Designing a minibinder against a viral Holliday junction resolvase

Target sequence: MRYENNEDLKRELKAIKKFVGLFKGSYKKLGPNDIDFRIFDSNNKICAYAEVKGKSCLLKDSFPLYVAARKLVKLCDKRLNPIIMWACEDGIIYAKVPELVGEMRWGGRTEVRDEAVNDKELMVYFEDPKPFKYVKF

Starting binder: QEMEKIKKQLESNLAQLQFMLDGFEFPDPDAKKALAEDIKQGKKALKKFSKFSLEEAKKLLRELNSIVRKVMKQFGLEEFMHLSAYEENQ

A model of the two together, with the target as the first chain:
């Protein structure tokens, strides 16, 4: 548990550092109840907020992407210029949240799923790769 | 001095373009190849920078800035990077 959390944080930081480097920007990690990162442009002005999710796979094997709807609620304000990002093993997949169209389902709960407690939340799936961009590590 | 300022901006832009070439995954491999060639040509021009007039230096900077904007626009990040004011003048 502890070591998995450290590995998740390391990958999360690797991803945001690579991302902001693409435009000479910077970031600030926000509190645990906030969006993960505030992003600053090349003039050091706030330009975006990013949520970063780890995904233990290669970029080529990453679809469909998915995220809990409750996390997307934090990203619904267009004024934040919100970005969602998946940190895979070999790179990053990202998109601007207002450009996304996803499909809502209960926690992967289809006709064969169990009533496990952690499966009781609404998930959003993204099967169309078109709005997503990719960055290799 | 103004020429030294332009040289540093050119070096910075070329380094940034290399970072983008290595990092972004380009859907069109011909576009990636064209960017690599643009970087190569920019580096060659920079080796001869001491022979440039001020106007030639400004023109090269405008060209590199245009390439940076094109790449940033392709990847949805055009509003996140601010370029030199020299691009606005002849």
């Amino acid at each position: 548990m502890r070591y998995e959390n450290n590995e998740d944080l390391k990958r999360e930081l690797k991803a945001i550092k690579k991302f902001v480097g693409l435009f000479k920007g910077s970031y600030k990690k926000l509190g645990p109840n906030d969006i993960d990162f505030r992003i600053f442009d090349s003039n050091n002005k706030i330009c975006a907020y990013a949520e970063v999710k780890g995904k233990s796979c290669l970029l080529k094997d990453s679809f469909p992407l998915y995220v809990a709807a409750r996390k997307l609620v934090k990203l619904c304000d267009k004024r934040l210029n919100p970005i969602i990002m998946w940190a895979c093993e070999d790179g990053i997949i990202y998109a601007k949240v207002p450009e996304l169209v996803g499909e809502m389902r209960w926690g992967g709960r289809t006709e064969v799923r169990d009533e496990a407690v952690n499966d009781k939340e609404l998930m959003v799936y993204f099967e169309d790769p078109k709005p997503f961009k990719y960055v290799k590590f | 001095q103004e020429m030294e300022k332009i040289k540093k901006q050119l070096e910075s832009n070329l380094a940034q373009l290399q970072f983008m070439l290595d990092g972004f995954e380009f859907p069109d491999p011909d576009a990636k190849k064209a960017l690599a060639e643009d970087i190569k040509q920019g580096k060659k021009a920079l080796k001869k920078f001491s022979k440039f007039s001020l106007e030639e230096a400004k023109k090269l900077l405008r060209e590199l800035n245009s390439i940076v904007r094109k790449v940033m626009k392709q990847f949805g990040l055009e509003e996140f990077m601010h370029l030199s004011a020299y691009e606005e003048n002849q």

All structures here are computed, and every verdict on binding is a prediction drawn from them rather than a measurement.

Which binds more strongly, the p.Leu77Ala+p.Glu79Arg design or the starting binder, our first template? The template, by a wide predicted margin. Its loop residue Leu77 rests on target Phe19 and Tyr94, while Glu79 hydrogen-bonds to target Asn81 and forms a salt bridge with Lys96. The mutant docks differently, with Ala77 grazing target Val73 and Cys76, and Arg79 reaching Pro98 and the backbone of Val97 and Leu100. Shrinking a hydrophobic anchor and placing a positive charge beside a lysine could each unsettle the original pose.

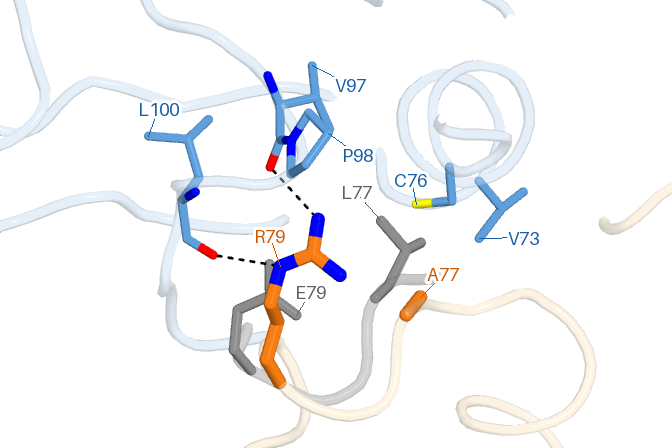
The p.Leu77Ala+p.Glu79Arg site near target Val73, Cys76, Val97, Pro98 and Leu100, with the old binder laid onto the new pose, old side chains gray, new ones orange and target residues blue. These views use one predicted model apiece and draw its polar contacts as dashes; the text follows the consensus of the predictions, so the two can differ.

Is the binder worse after p.Glu25Asn+p.Gln74Glu? No, it is predicted to bind about the same, and the template stays. Asn25 keeps the backbone-to-backbone hydrogen bond and packing that Glu25 has with target Tyr134, but no longer leans on Lys136. In the binder's third helix, Glu74 bonds through its backbone to target Lys133, which Gln74 only brushes. Backbone bonds need no particular side chain, which may explain the tolerance.

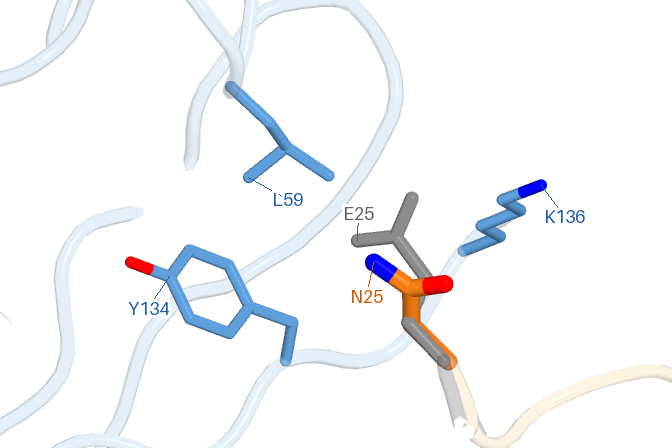
Close-up of p.Glu25Asn with target Leu59, Tyr134 and Lys136.

What does p.Phe24Glu+p.Phe75Tyr do to the interaction? It loosens it greatly in the prediction. Phe24, in the loop after the binder's first helix, covers target Leu22 and Val135, whereas Glu24 merely skims Lys136. Tyr75 keeps its backbone bond to target Tyr94 but shifts its packing from Lys133 to Val135. Binder Glu25 also loses its backbone bond to Tyr134, and Leu77 leaves Tyr94. A carboxylate is probably a poor cover for this greasy patch.

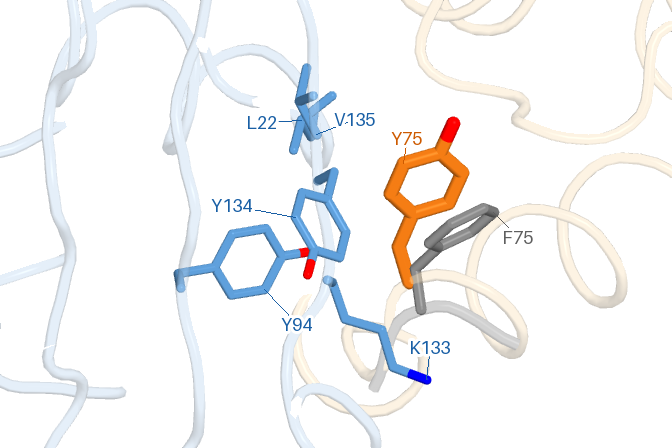
Close-up of p.Phe75Tyr with target Leu22, Tyr94, Lys133, Tyr134 and Val135.

Is the p.Gly23Tyr+p.Phe24Tyr design a weaker or stronger partner? Far weaker, by prediction. In the template, Gly23 ends the first helix and pairs its backbone with that of target Lys136, next to the hydrophobic contacts of Phe24. The mutant cannot be placed reliably, so there are no new contacts to read. A bulky ring at 23 or a hydroxyl at 24 might fit badly.

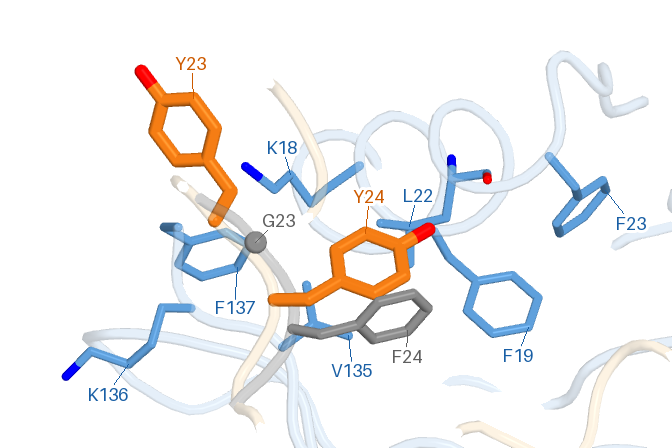
The p.Gly23Tyr+p.Phe24Tyr design laid onto the template's pose, near target Lys18, Leu22, Val135 and Lys136.

How does p.Phe24Met+p.Leu77Phe rank against the template? The template is predicted to bind much more strongly. Met24 retains target Leu22 and Val135 and adds Tyr94, while Phe77 retains target Phe19 and Tyr94 and adds Leu22 and Phe23. These contacts do not explain the loss, but they show that touching more of the target need not mean fitting it better.

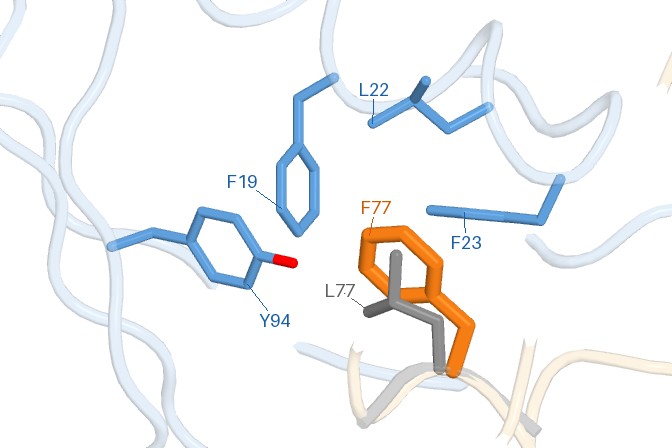
Close-up of p.Leu77Phe with target Phe19, Leu22, Phe23 and Tyr94.

Does p.Met20Gln+p.Gly23Ser make a worse binder? No, it is predicted to bind better, and it becomes the template. Both positions lie in the first helix. Met20 hardly reaches target Leu22, but Gln20 hydrogen-bonds to its backbone. Ser23 preserves the backbone pairing with target Lys136 and adds a hydrogen bond to Lys18. The gain plausibly comes from satisfying polar groups around the hydrophobic patch, though neither mutation can be credited alone.

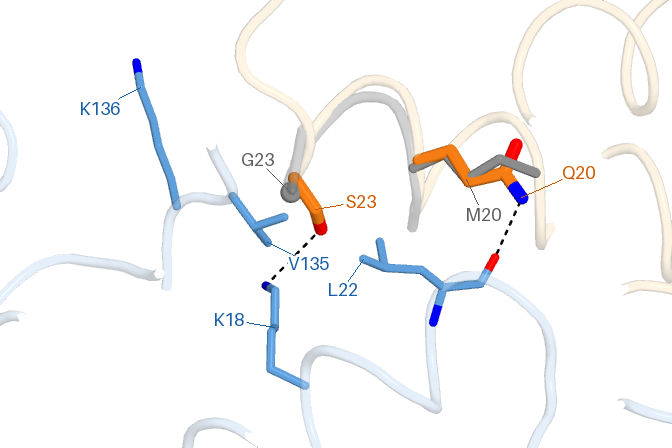
Close-up of p.Met20Gln+p.Gly23Ser with target Lys18, Leu22, Val135 and Lys136.

How does the interaction respond to p.Phe24Leu+p.Met81Phe? It is predicted to loosen. Leu24 holds target Leu22 but falls short of Val135. In the loop after the binder's third helix, Met81 lies against target Phe23 and Lys24, and Phe81 keeps only Phe23. Binder Ser12 gains a backbone bond to target Lys24 and Leu77 picks up Leu22, apparently without making up the difference.

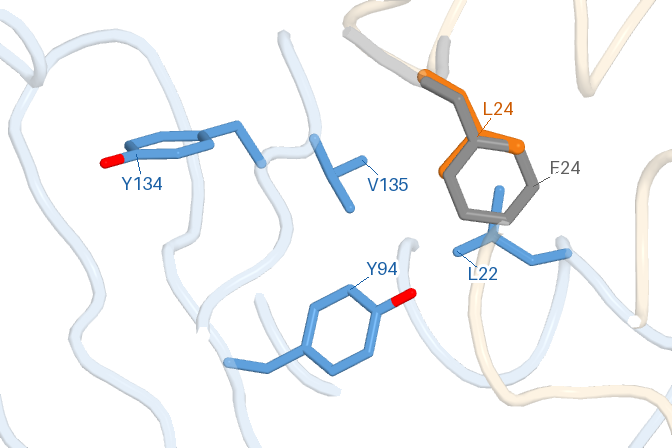
Close-up of p.Phe24Leu with target Leu22, Tyr94, Tyr134 and Val135.

Does p.Phe19Ala+p.Met81Phe give a weaker or stronger partner? A much weaker one is predicted. Binder Phe19 spreads from the first helix over target Lys18, Gly21 and Leu22, while Ala19 makes no lasting contact. Binder Gln16 also loses its bond to the Gly21 backbone, and Leu77 slips off target Tyr94. Since Phe81 here keeps both target Phe23 and Lys24, the missing ring at 19 is the likelier cause.

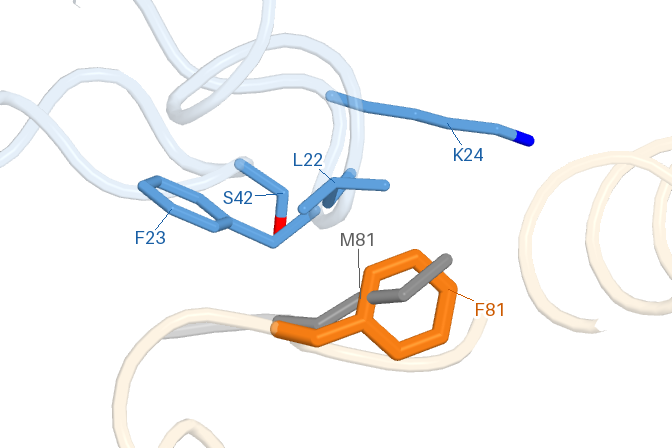
Close-up of p.Met81Phe with target Leu22, Phe23, Lys24 and Ser42.

Which holds the target more strongly, p.Gln16Met+p.Gln20Met or the template? The prediction heavily favors the template. Its Gln16 hydrogen-bonds to the backbone of target Gly21 and Leu22 and rests on Lys24, and Gln20 also bonds to Leu22. The mutant yields no trustworthy pose. Methionine has similar reach but no amide to donate those bonds. Because the starting binder docks with Met20, suspicion falls more on position 16.

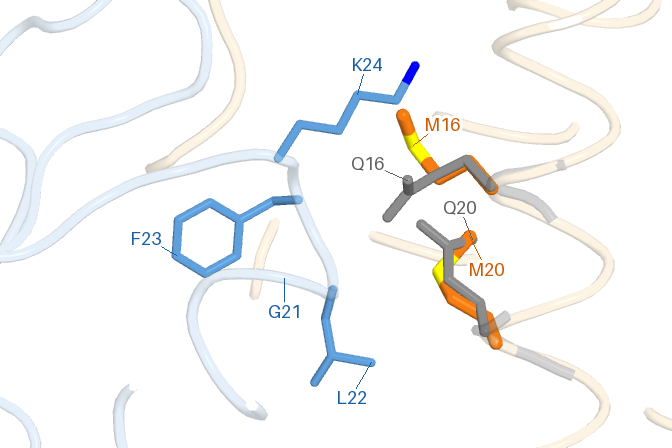
The p.Gln16Met+p.Gln20Met design laid onto the template's pose, near target Gly21, Leu22, Phe23 and Lys24.

Is binding worse with p.Phe24Leu+p.Met81Tyr? Yes, it is predicted to be worse. Tyr81 keeps methionine's contacts with target Phe23 and Lys24, while Leu24 again covers Leu22 and misses Val135. The extra contacts from binder Ser12 and Leu77 return too. Both Leu24 designs fall short, which suggests that spanning the patch matters, although both also carry a ring at 81.

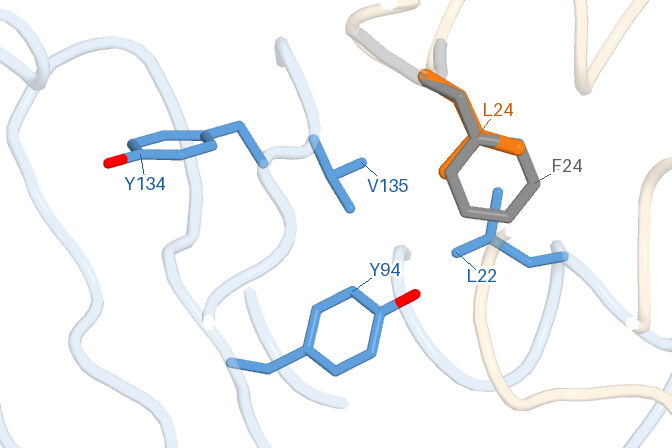
Close-up of p.Phe24Leu in this design, with target Leu22, Tyr94, Tyr134 and Val135.

What becomes of the interaction with p.Phe24Ala+p.Glu25Val? It loosens sharply in the model. Ala24 gives up target Leu22 and only skims Tyr134 and Val135. Val25 preserves the backbone bond to Tyr134 and the packing on Tyr134 and Lys136, and adds Val135, while binder Leu77 gains Leu22. These neighbors seem unable to stand in for the phenyl ring.

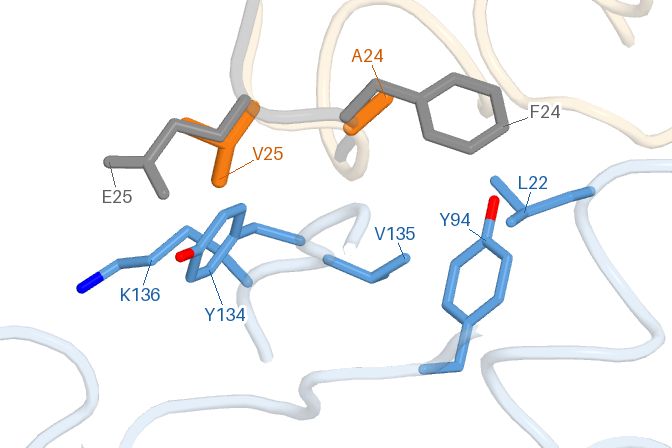
Close-up of p.Phe24Ala+p.Glu25Val with target Leu22, Tyr94, Tyr134, Val135 and Lys136.

Is p.Gln9Glu+p.Met72Leu a weaker or stronger partner? Stronger, according to the prediction, and it becomes the template. Position 9, in the first helix, has no stable target contact before or after. Leu72, in the third helix, just brushes target Leu22 and Phe23, as Met72 does in the previous template. The contacts leave the gain unexplained, and better packing or charge balance within the binder is only a guess.

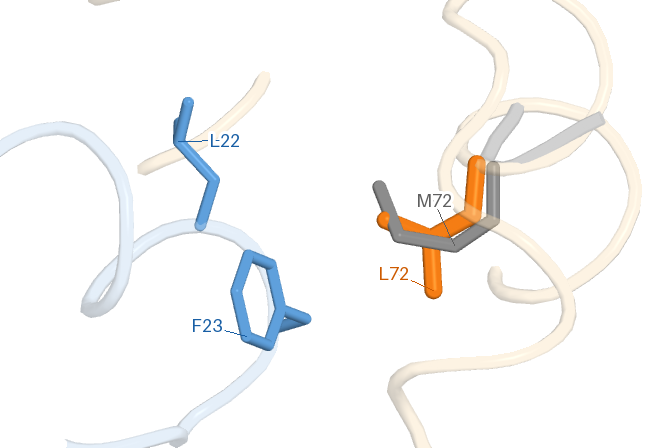
Close-up of p.Met72Leu with target Leu22 and Phe23.

Where does p.Gln16Ala+p.Ser23Gln stand against the template? The template is expected to bind more strongly. Ala16 loses the bonds to the backbone of target Gly21 and Leu22 and scarcely reaches Lys24. Gln23 keeps serine's bonds to target Lys18 and Lys136 and also packs on Lys18, which binder Phe19 now leaves. Binder Ser12 adds a backbone bond to Lys24. As with Met16, losing the amide at 16 is a plausible cost.

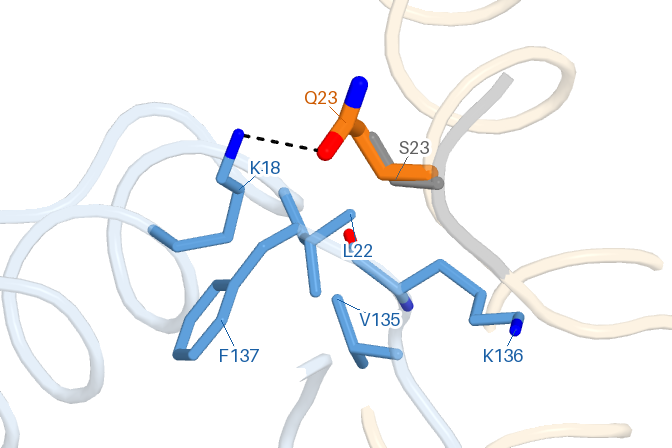
Close-up of p.Ser23Gln with target Lys18, Leu22, Val135 and Lys136.

Is the binder worse for carrying p.Phe75Glu+p.Met81Ile? Yes, far worse in the prediction. Glu75 retains the backbone bond to target Tyr94 but loses the packing on Lys133, and Ile81 touches target Phe23 without Lys24. Binder Gln74 gains a backbone bond to Lys133, while Glu25 loses its own to Tyr134. That bond also disappears in the Tyr75 design, so Phe75 may help seat the binder along this target strand.

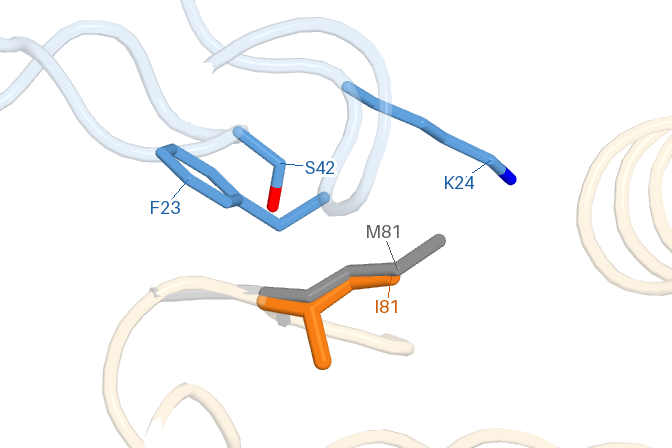
Close-up of p.Met81Ile with target Phe23, Lys24 and Ser42.

What effect does p.Ser23Asp+p.Glu25Gln have on the interaction? A marked loosening is predicted. Asp23 turns the hydrogen bond with target Lys18 into a salt bridge and keeps the Lys136 backbone pairing, while Gln25 reproduces the contacts of Glu25. Binder Gln74 gains a backbone bond to target Lys133, but Phe19 comes off Lys18, as in the Gln23 design. Drawing the lysine away from that ring may be costly, though the contacts hardly account for so large a drop.

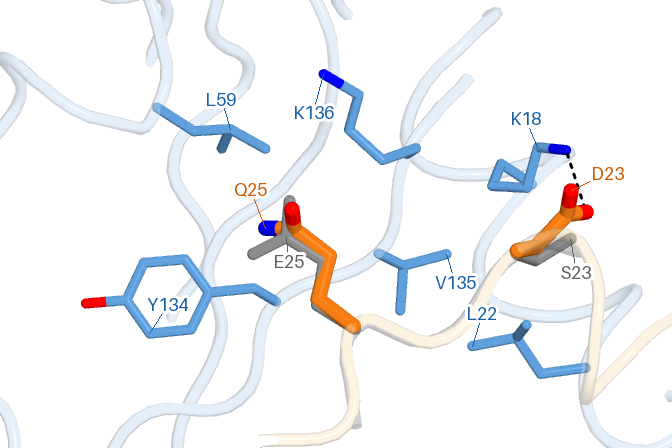
Close-up of p.Ser23Asp+p.Glu25Gln with target Lys18, Leu22, Tyr134, Val135 and Lys136.

Does p.Ser12Glu+p.Phe19Asp make a weaker or stronger partner? Weaker, the model suggests. In the first helix, Ser12 hydrogen-bonds to target Lys24, which Glu12 only grazes. Asp19 trades the ring's packing on target Lys18, Gly21 and Leu22 for a salt bridge to Lys18, and binder Leu72 settles onto target Phe23. An exposed ion pair competes with water and probably cannot repay the lost hydrophobic cover.

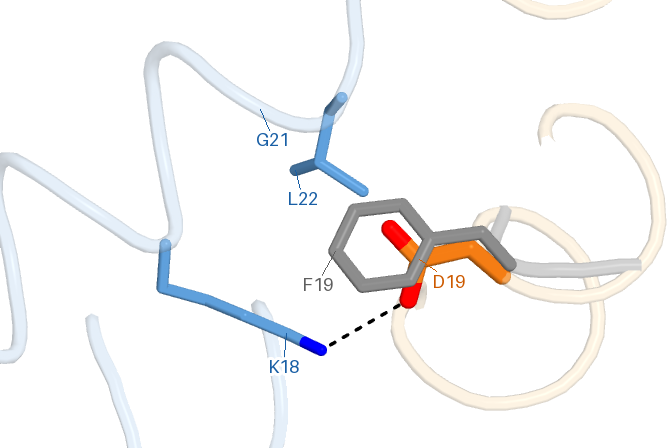
Close-up of p.Phe19Asp with target Lys18, Gly21 and Leu22.

Which binds more strongly, p.Glu25Arg+p.Phe80Trp or the template? Neither, as they are predicted to be about equal, so the template stays. Like Asn25, Arg25 keeps the backbone bond and packing with target Tyr134 but drops Lys136. The loop residue Trp80 retains phenylalanine's contacts with target Phe23, Cys47, Ala48 and Ile83 and its backbone pairing with Ser42. It also reaches target Phe19, while binder Leu77 loses Tyr94. This pocket seems to accept a larger ring without clear benefit.

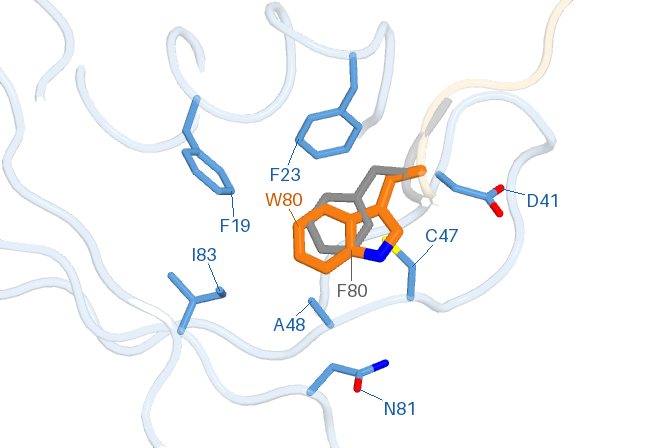
Close-up of p.Phe80Trp with target Phe19, Phe23, Cys47, Ala48 and Ile83.

The best design overall carries p.Gln9Glu+p.Met20Gln+p.Gly23Ser+p.Met72Leu. Its interface is modelled with confidence, and it is predicted to bind far better than the starting binder.

Final binder: QEMEKIKKELESNLAQLQFQLDSFEFPDPDAKKALAEDIKQGKKALKKFSKFSLEEAKKLLRELNSIVRKVLKQFGLEEFMHLSAYEENQ

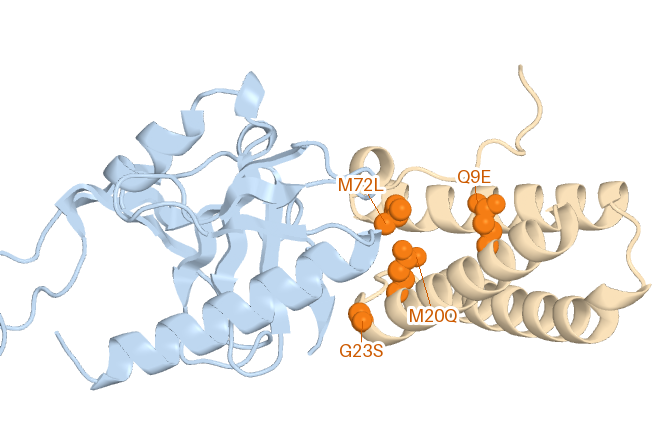
The whole final complex, with the target pale blue, the binder pale orange and the side chains that differ from the start as orange spheres.

What does this target want from a binder? The predictions favor hydrophobic cover for its helix around Leu22 and Phe23 and the neighboring strands. On the binder, that means phenylalanine at 19 and 24, Phe75 against target Lys133, Leu77 against target Phe19, Phe23 and Tyr94, a large aromatic at 80, and flexible Met81. Every design replacing Phe24 is predicted to be weaker, though mutations always come in pairs, so individual roles remain inferences.

Around that core, the predictions favor neutral hydrogen-bonding side chains: binder Gln16 and Gln20 for the backbone at target Gly21 and Leu22, and small Ser12 and Ser23 for target Lys24 and Lys18. Binder positions 23, 25 and 80 pair backbones with target Lys136, Tyr134 and Ser42, and 25 can accept quite different side chains. The favored design also keeps Glu79 facing target Lys96 and His82 beside target Asp41, Ser42 and Asn43, and includes Glu9 and Leu72 for reasons the contacts do not reveal. The predictions argue against shrinking or charging the hydrophobic anchors, removing the amide at 16, putting a bulky or acidic residue at 23, and assuming that an extra contact or salt bridge will help.